# A nanobody against a VapC family toxin

The target was a type II toxin-antitoxin system VapC family toxin from Xanthobacteraceae.

Target sequence: MTGFLLDTNVISELTRPDRNPRVVAFLDALEDGYVSVVTLHELAFGLERLQDGARRRALTEAVERFLALYSDRILSVHTPEAKAAAVLRAAQAQRGRGLHLADSLIAATALVHGLTLATRNTADFTGLGVALHDSFQA

Starting nanobody, numbered sequentially along its chain: QVQLQESGGGLVQAGGSLRLSCAGSGRMDIIKYMAWFRQAPGKEREFVSSIDRKSGRTVYRDSVKGRFTIARDNAANAVYLQMNSLKPEDTAVYYCAAVNILPFAWYWGQGTQVTVSS

Folding the sequences together gives this model.
Amino acid sequence: MTGFLLDTNVISELTRPDRNPRVVAFLDALEDGYVSVVTLHELAFGLERLQDGARRRALTEAVERFLALYSDRILSVHTPEAKAAAVLRAAQAQRGRGLHLADSLIAATALVHGLTLATRNTADFTGLGVALHDSFQA
Amino acid sequence: QVQLQESGGGLVQAGGSLRLSCAGSGRMDIIKYMAWFRQAPGKEREFVSSIDRKSGRTVYRDSVKGRFTIARDNAANAVYLQMNSLKPEDTAVYYCAAVNILPFAWYWGQGTQVTVSS
Repeated sequence: MTGFLLDTNVISELTRPDRNPRVVAFLDALEDGYVSVVTLHELAFGLERLQDGARRRALTEAVERFLALYSDRILSVHTPEAKAAAVLRAAQAQRGRGLHLADSLIAATALVHGLTLATRNTADFTGLGVALHDSFQA
Repeated sequence: QVQLQESGGGLVQAGGSLRLSCAGSGRMDIIKYMAWFRQAPGKEREFVSSIDRKSGRTVYRDSVKGRFTIARDNAANAVYLQMNSLKPEDTAVYYCAAVNILPFAWYWGQGTQVTVSS
């Protein structure tokens, strides 16, 4: 497998005790993975919302250790990504569909870098011209 | 079921070199990444470098790029860290880690001390 942008739900699956074995197998076979800074934001926000305590600390450490393995493959949002995200949002609005800013930036990052977006929510990205992989299904 | 043992630490003058080794035993066949982390006194453990055991793809913390090189020997179940141009800021206990994704687990060595004196 080559050239994947990992969405927030794929990475967060590793923190669950009852993690989907298909996601785990996908990540085990992965050779060329990237993570958007928007995904880092979403993961950090989700962790900061938890009650302070041992569980929050353990989950934070697990996420940070895993993300360190991708530290040179964290993709920022620059002008091309911002403009592509606007185009995607406008196209979805013309179809009567909402596309949240975070999702638009993640999809745009995949598009600008020629990456396949690995996500649970492939239906949310259908028709945007982004290659999609549902890591939660075979 | 994975055990890791580091070696090669010691005292070295600034500008010098050391080569750390990490030997793995047990279920090394399931390990996807091997990595080095370090922990200085009063600080949190921090990532230094990693290698994907299949692809050989490496990752380096910015502060060590160009000075440290990670290498693998899969036949020996080992990983190495060549540390050149050492600085006092590199002083830490260095830990070897092995990461299995399926099932998701991290394994750690006991650590080896590296001390860089000015």

All structures and binding changes here were computed, and none was checked by experiment.

## CDR3 and its neighbors on the target helices

We begin in the binder's CDR3, with L102R. As far as binding the target goes, this mutation was predicted to be beneficial. Leucine had rested against the target's V24 and D28; arginine kept both and added A25. Its long stem could still pack, and its positive tip plausibly suited the acidic D28. This variant became the reference, the design to beat.

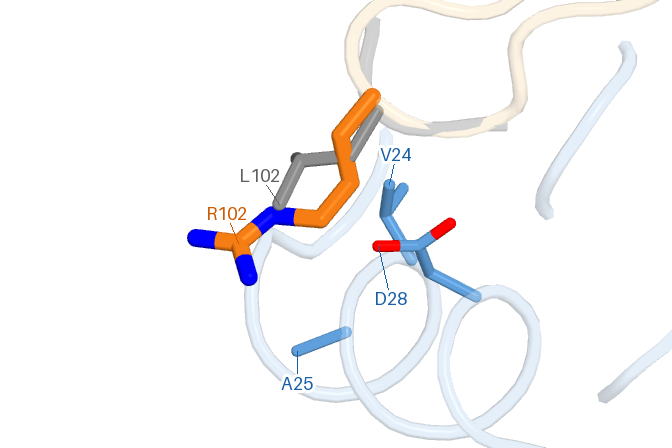
L102R beside the target's V24, A25 and D28, with the old side chain gray, the new one orange and target residues blue. Here and below, any dashes link polar atoms that lie close in one sampled model; some don't hold up in repeat predictions, and the text doesn't count them.

The binder with K32Q and F104L was expected to bind far less avidly than the reference. In CDR1, K32 had hydrogen-bonded to the backbone of target D28 and L30, while F104 had lain against target L14, R19 and F66. The variant had no reliable docking arrangement, so either the lost charge or the lost ring could have been responsible.

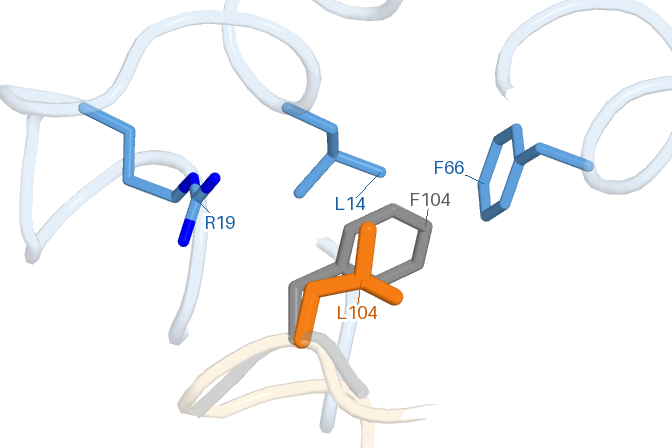
F104L, overlaid on the earlier design's pose, with target L14, R19 and F66.

Against the reference, W106F likely tied on binding. The smaller ring kept target R65 but let go of L69. Elsewhere, binder R102 formed a salt bridge with D28 and F104 reached A62, while I101 lost V24. These shifts may have balanced out, and the reference stayed.

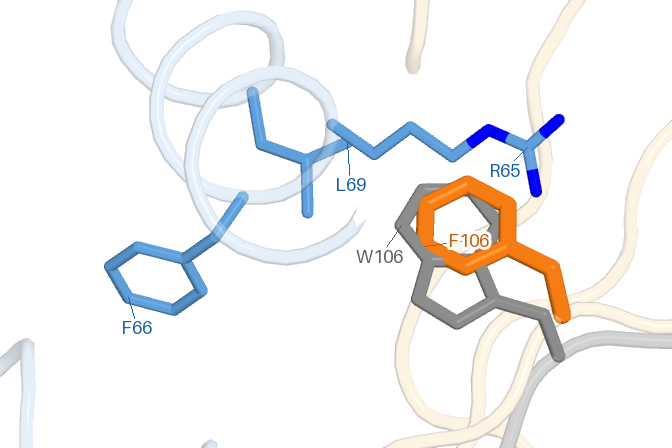
W106F with target R65, F66 and L69.

The variant with V59Y and W106I performed far worse than the reference in the predictions. In CDR2, V59 had sat against target D72, and W106 had covered R65 and L69. No dependable pose emerged; crowding at 59 and the missing ring at 106 were both possible causes.

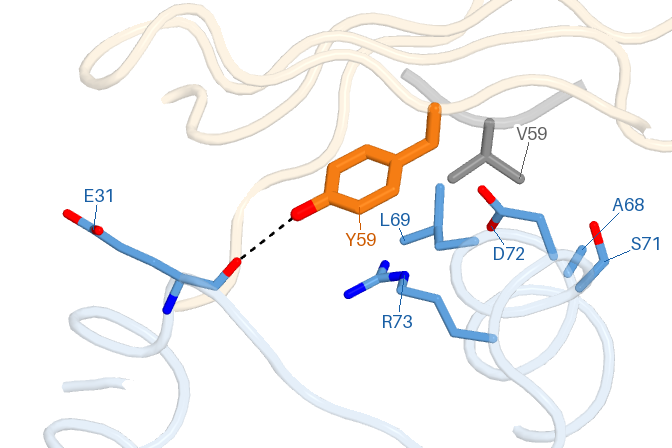
V59Y with target E31, A68, L69 and S71 through R73.

For binding, R102L together with W106F was predicted to be detrimental. Leucine touched only target V24, giving up A25 and D28, and F106 again held R65 without L69. Since W106F alone had been neutral, the loss pointed to the removal of arginine.

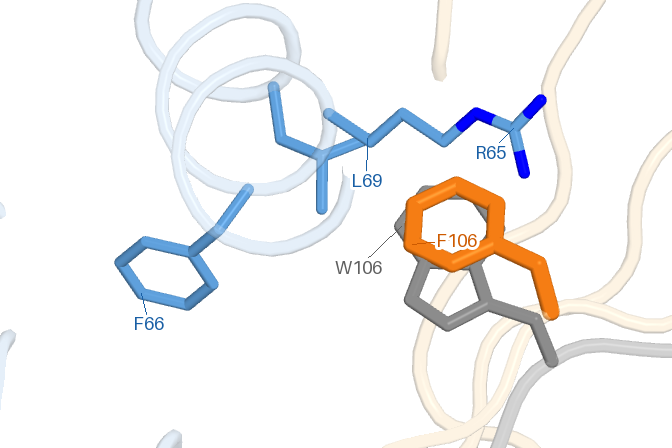
W106F with target R65, F66 and L69.

The binder carrying K32R and V59W was expected to bind much less avidly than the reference. The model could not place it with confidence. Arginine preserved the charge, but its broad tip may have fitted poorly where lysine had met the target backbone. Equally, tryptophan may have been too bulky beside target D72.

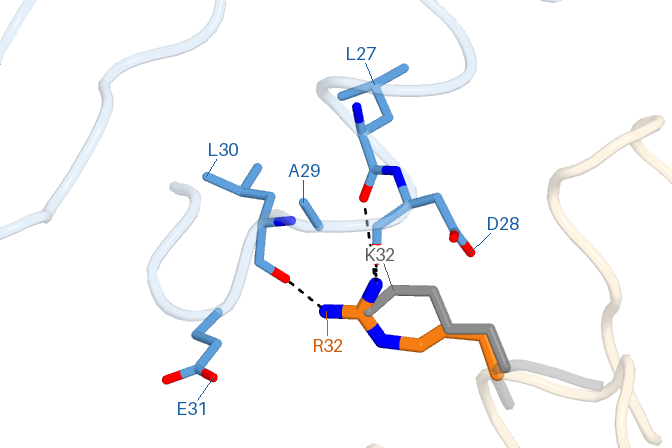
K32R with target L27 through E31.

Against the reference, V59Q with R102M likely lost on binding. Yet Q59 added target L69, Y70 and R73 and a hydrogen bond to the D72 backbone, and binder Y60 gained backbone hydrogen bonds, although R57 slipped off R73. M102 kept all of arginine's neighbors. So more contacts did not mean a better design. The missing charge at 102 or the cost of burying a polar glutamine might explain why.

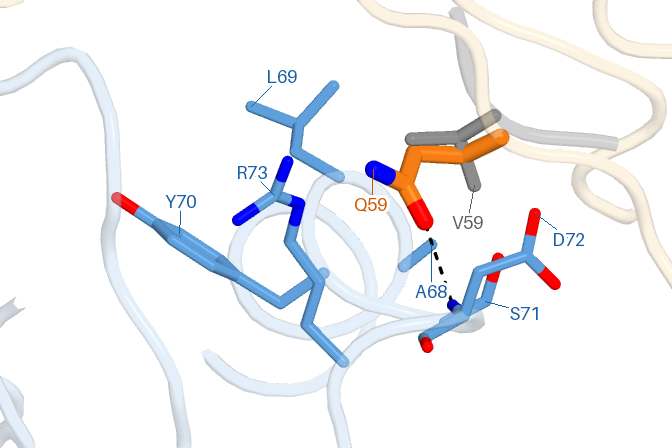
V59Q with target A68 through R73.

The K32H and F104W variant performed far worse than the reference in the modelling. It had no convincing pose. Histidine was probably a short, weakly charged substitute for lysine, and tryptophan may have overfilled the space by target L14 and F66, but the two effects could not be separated.

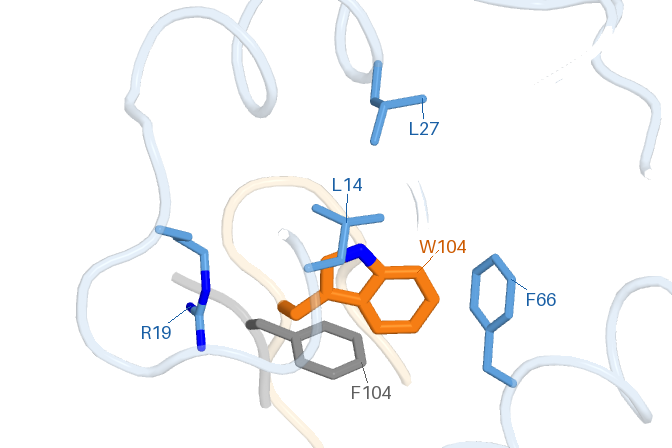
F104W with target L14, R19, L27 and F66.

## CDR2, CDR1 and the target loops

As far as binding goes, S55F with P103Y was computed to be beneficial. Serine had only grazed target E31, whereas phenylalanine lay against both L30 and E31. Y103 brushed target R19, where proline had made no lasting contact. Binder R57 traded R73 for a salt bridge with E31, and I101 traded V24 for F66. Better packing and charge pairing may both have helped, though neither mutation could be credited alone. This became the reference.

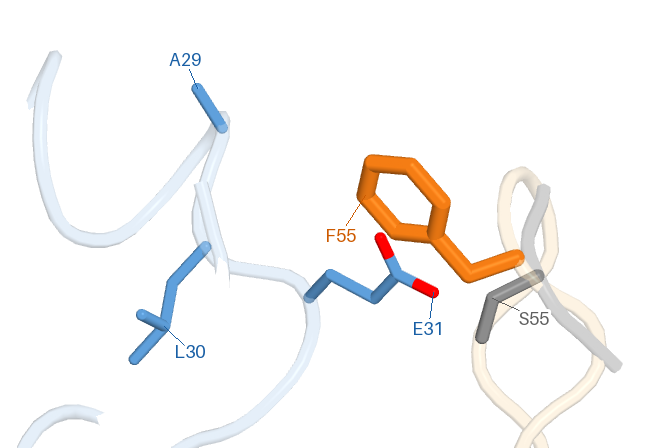
S55F with target A29, L30 and E31.

The binder with D52Y and V59L was expected to bind far less avidly than the reference. D52 had just skimmed target L30, and V59 had fitted against L69 and D72. With both enlarged, no trustworthy complex formed in the model, perhaps because CDR2 lacked the room.

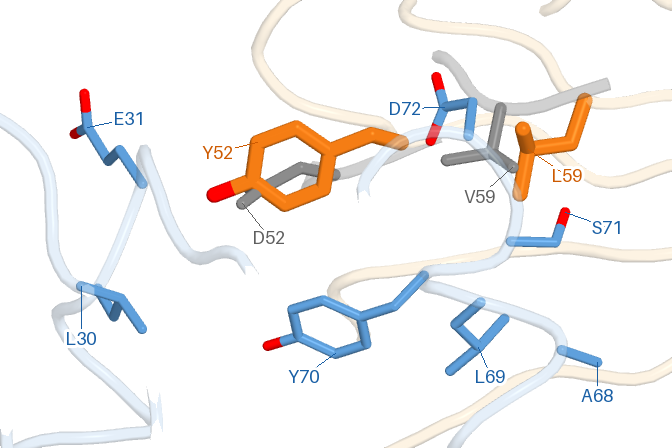
V59L and D52Y with target L30, E31 and A68 through D72.

Against the reference, D52Y with R57Y likely lost heavily on binding. Y52 did reach target E31, but Y57 gave up the salt bridge to it and only brushed R73. Binder Y33 lost its hydrogen bond to Y70, and F55 lost L30. New bonds from binder K32 to L27 and from K65 to D72 apparently could not compensate.

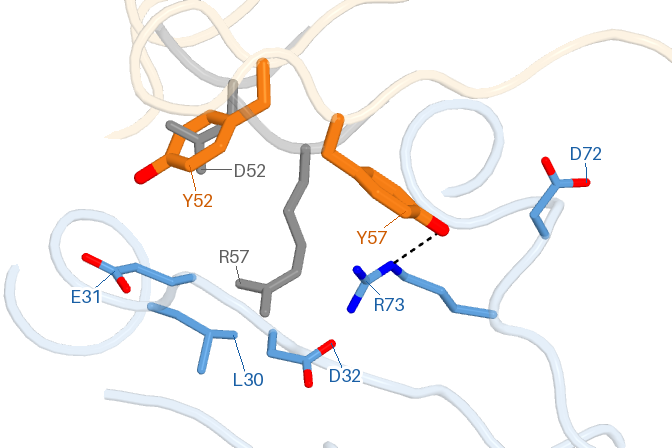
R57Y and D52Y with target L30, E31, D32, D72 and R73.

The Y33T and S50K variant was predicted to perform far worse than the reference. Y33 had packed against target L69 and hydrogen-bonded to Y70, and S50 had lightly touched L69. No credible pose remained. Removing a ring and introducing a long, charged side chain could each have spoiled that hydrophobic patch.

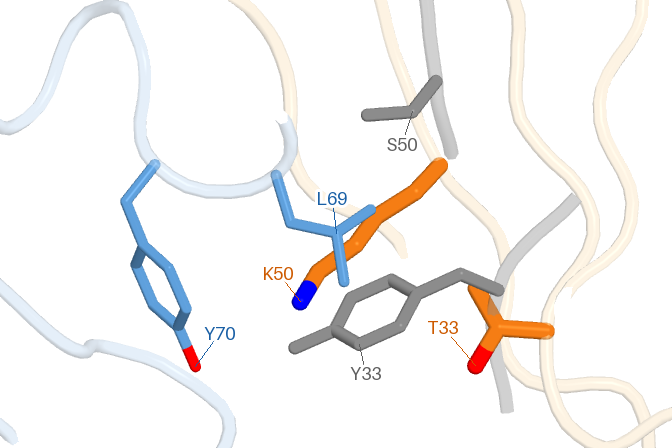
Y33T and S50K with target L69 and Y70.

For binding, F55Y with T58S was predicted to be neutral. Tyrosine kept target L30 and E31 and added a hydrogen bond to the A29 backbone, while position 58 remained barely in reach of D72. Binder R57 moved its salt bridge from E31 to D72. The extra hydrogen bond brought no evident net gain, and the reference stayed.

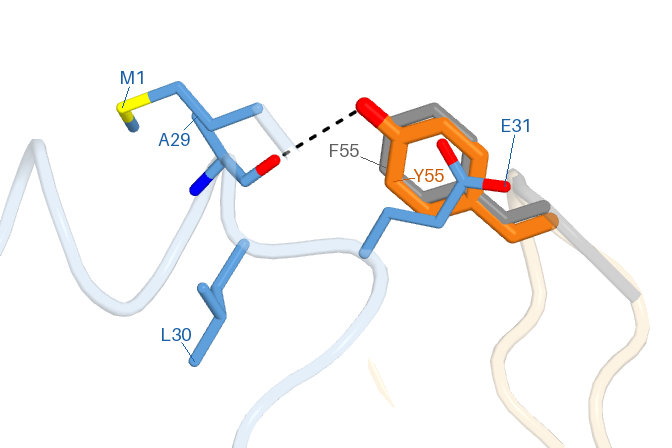
F55Y with target M1, A29, L30 and E31.

The binder with K32V and F55I was expected to bind much less avidly than the reference. Valine could not make lysine's hydrogen bonds to the target backbone and scarcely reached D28. I55 kept E31 but lost L30. Binder R57 also lost its salt bridge, and Y33 its hydrogen bond, suggesting that the disturbance had spread.

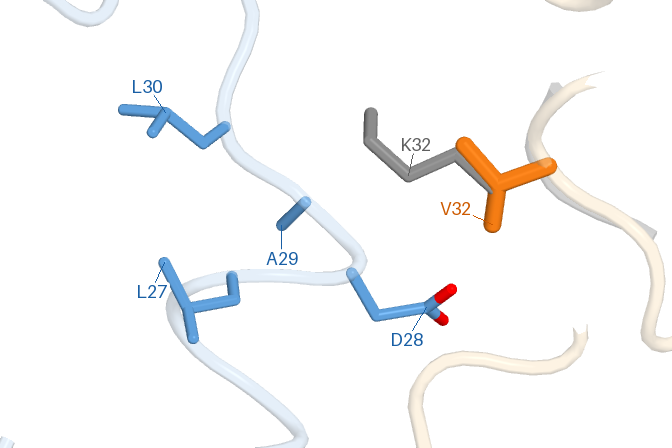
K32V with target L27 through L30.

Against the reference, F55S with Y103E likely tied on binding. Serine kept only target E31, and E103 brushed R19 as tyrosine had. Binder R57 lost its salt bridge, while R102 gained contact with D28. The contacts did not readily explain the tie, but neither ring appeared essential. That also made K32V the likelier cause of the preceding loss. The reference was retained.

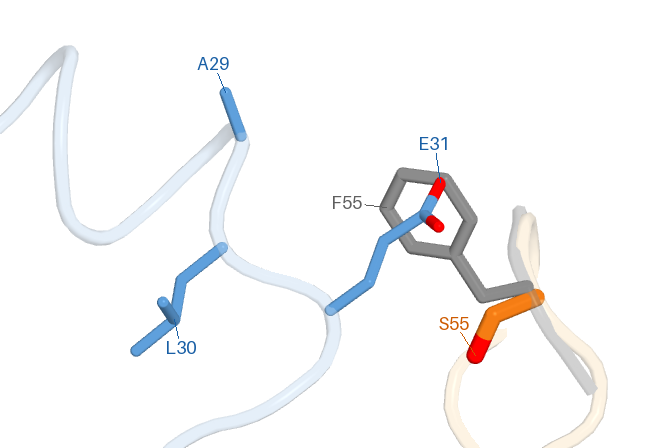
F55S with target A29, L30 and E31.

## The hydrophobic surface around target F66 and L69

The N100S and I101L variant performed better than the reference in the predictions. Position 100 made no stable target contact before or after. L101 kept target L27 and F66 and released D28. Around it, binder K32 gained L27, and W106 exchanged L69 for A62 and F66. CDR3 may have settled more snugly onto the hydrophobic surface, through either mutation or both. This became the reference.

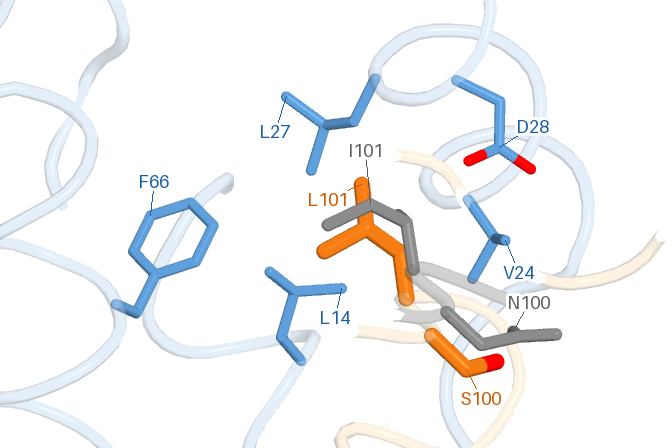
I101L and N100S with target L14, V24, L27, D28 and F66.

As far as binding goes, Y33F was predicted to be neutral. Both rings packed against target L69. The reference already lacked the hydrogen bond to Y70, so the hydroxyl presumably had little to contribute. The mutation was not kept.

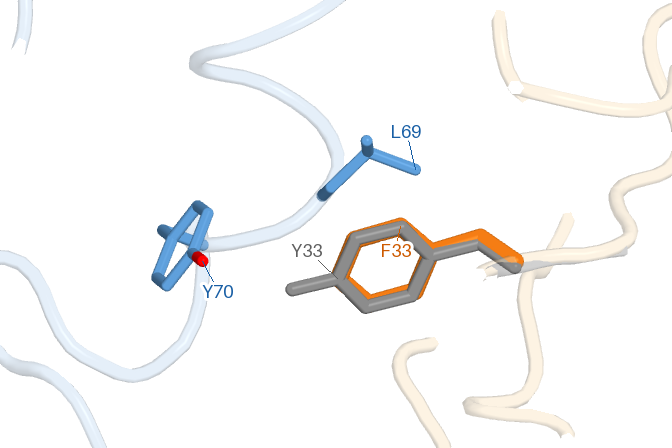
Y33F with target L69 and Y70.

## What the target wants from a binder

The best design overall carried S55F, N100S, I101L, L102R and P103Y. It was predicted to bind far better than the starting nanobody, with a confidently modelled interface.

Final sequence: QVQLQESGGGLVQAGGSLRLSCAGSGRMDIIKYMAWFRQAPGKEREFVSSIDRKFGRTVYRDSVKGRFTIARDNAANAVYLQMNSLKPEDTAVYYCAAVSLRYFAWYWGQGTQVTVSS

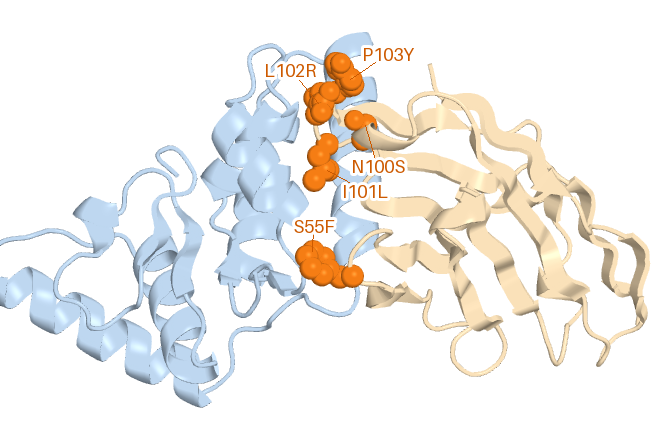
The final complex, with the target pale blue, the binder pale orange and side chains that differ from the start as orange spheres.

The predictions favored a hydrophobic CDR3 on the target's helices: leucine at 101 against L27 and F66, phenylalanine at 104 against L14, T15, A62 and F66, and an aromatic residue at 106 against R65. Framework residues F37, F47 and W108 extended this surface over target R65 and A68. Binder position 33 suited a ring against L69, with or without a hydroxyl.

Beside that surface, the predictions favored positive side chains. Binder K32 bonded to the backbone of target L27, D28 and L30, and R57 paired with nearby acidic residues, ending on D32. Arginine beat leucine at 102, although in the final model it retained only a backbone hydrogen bond to target R19. Positions 55 and 103 were more forgiving.

The predictions argued against replacing K32 or F104, enlarging V59, putting tyrosine at 52, or removing the rings at 33 and 106. Every such variant fared worse, but each carried two mutations, so these are cautions about combinations rather than verdicts on single residues.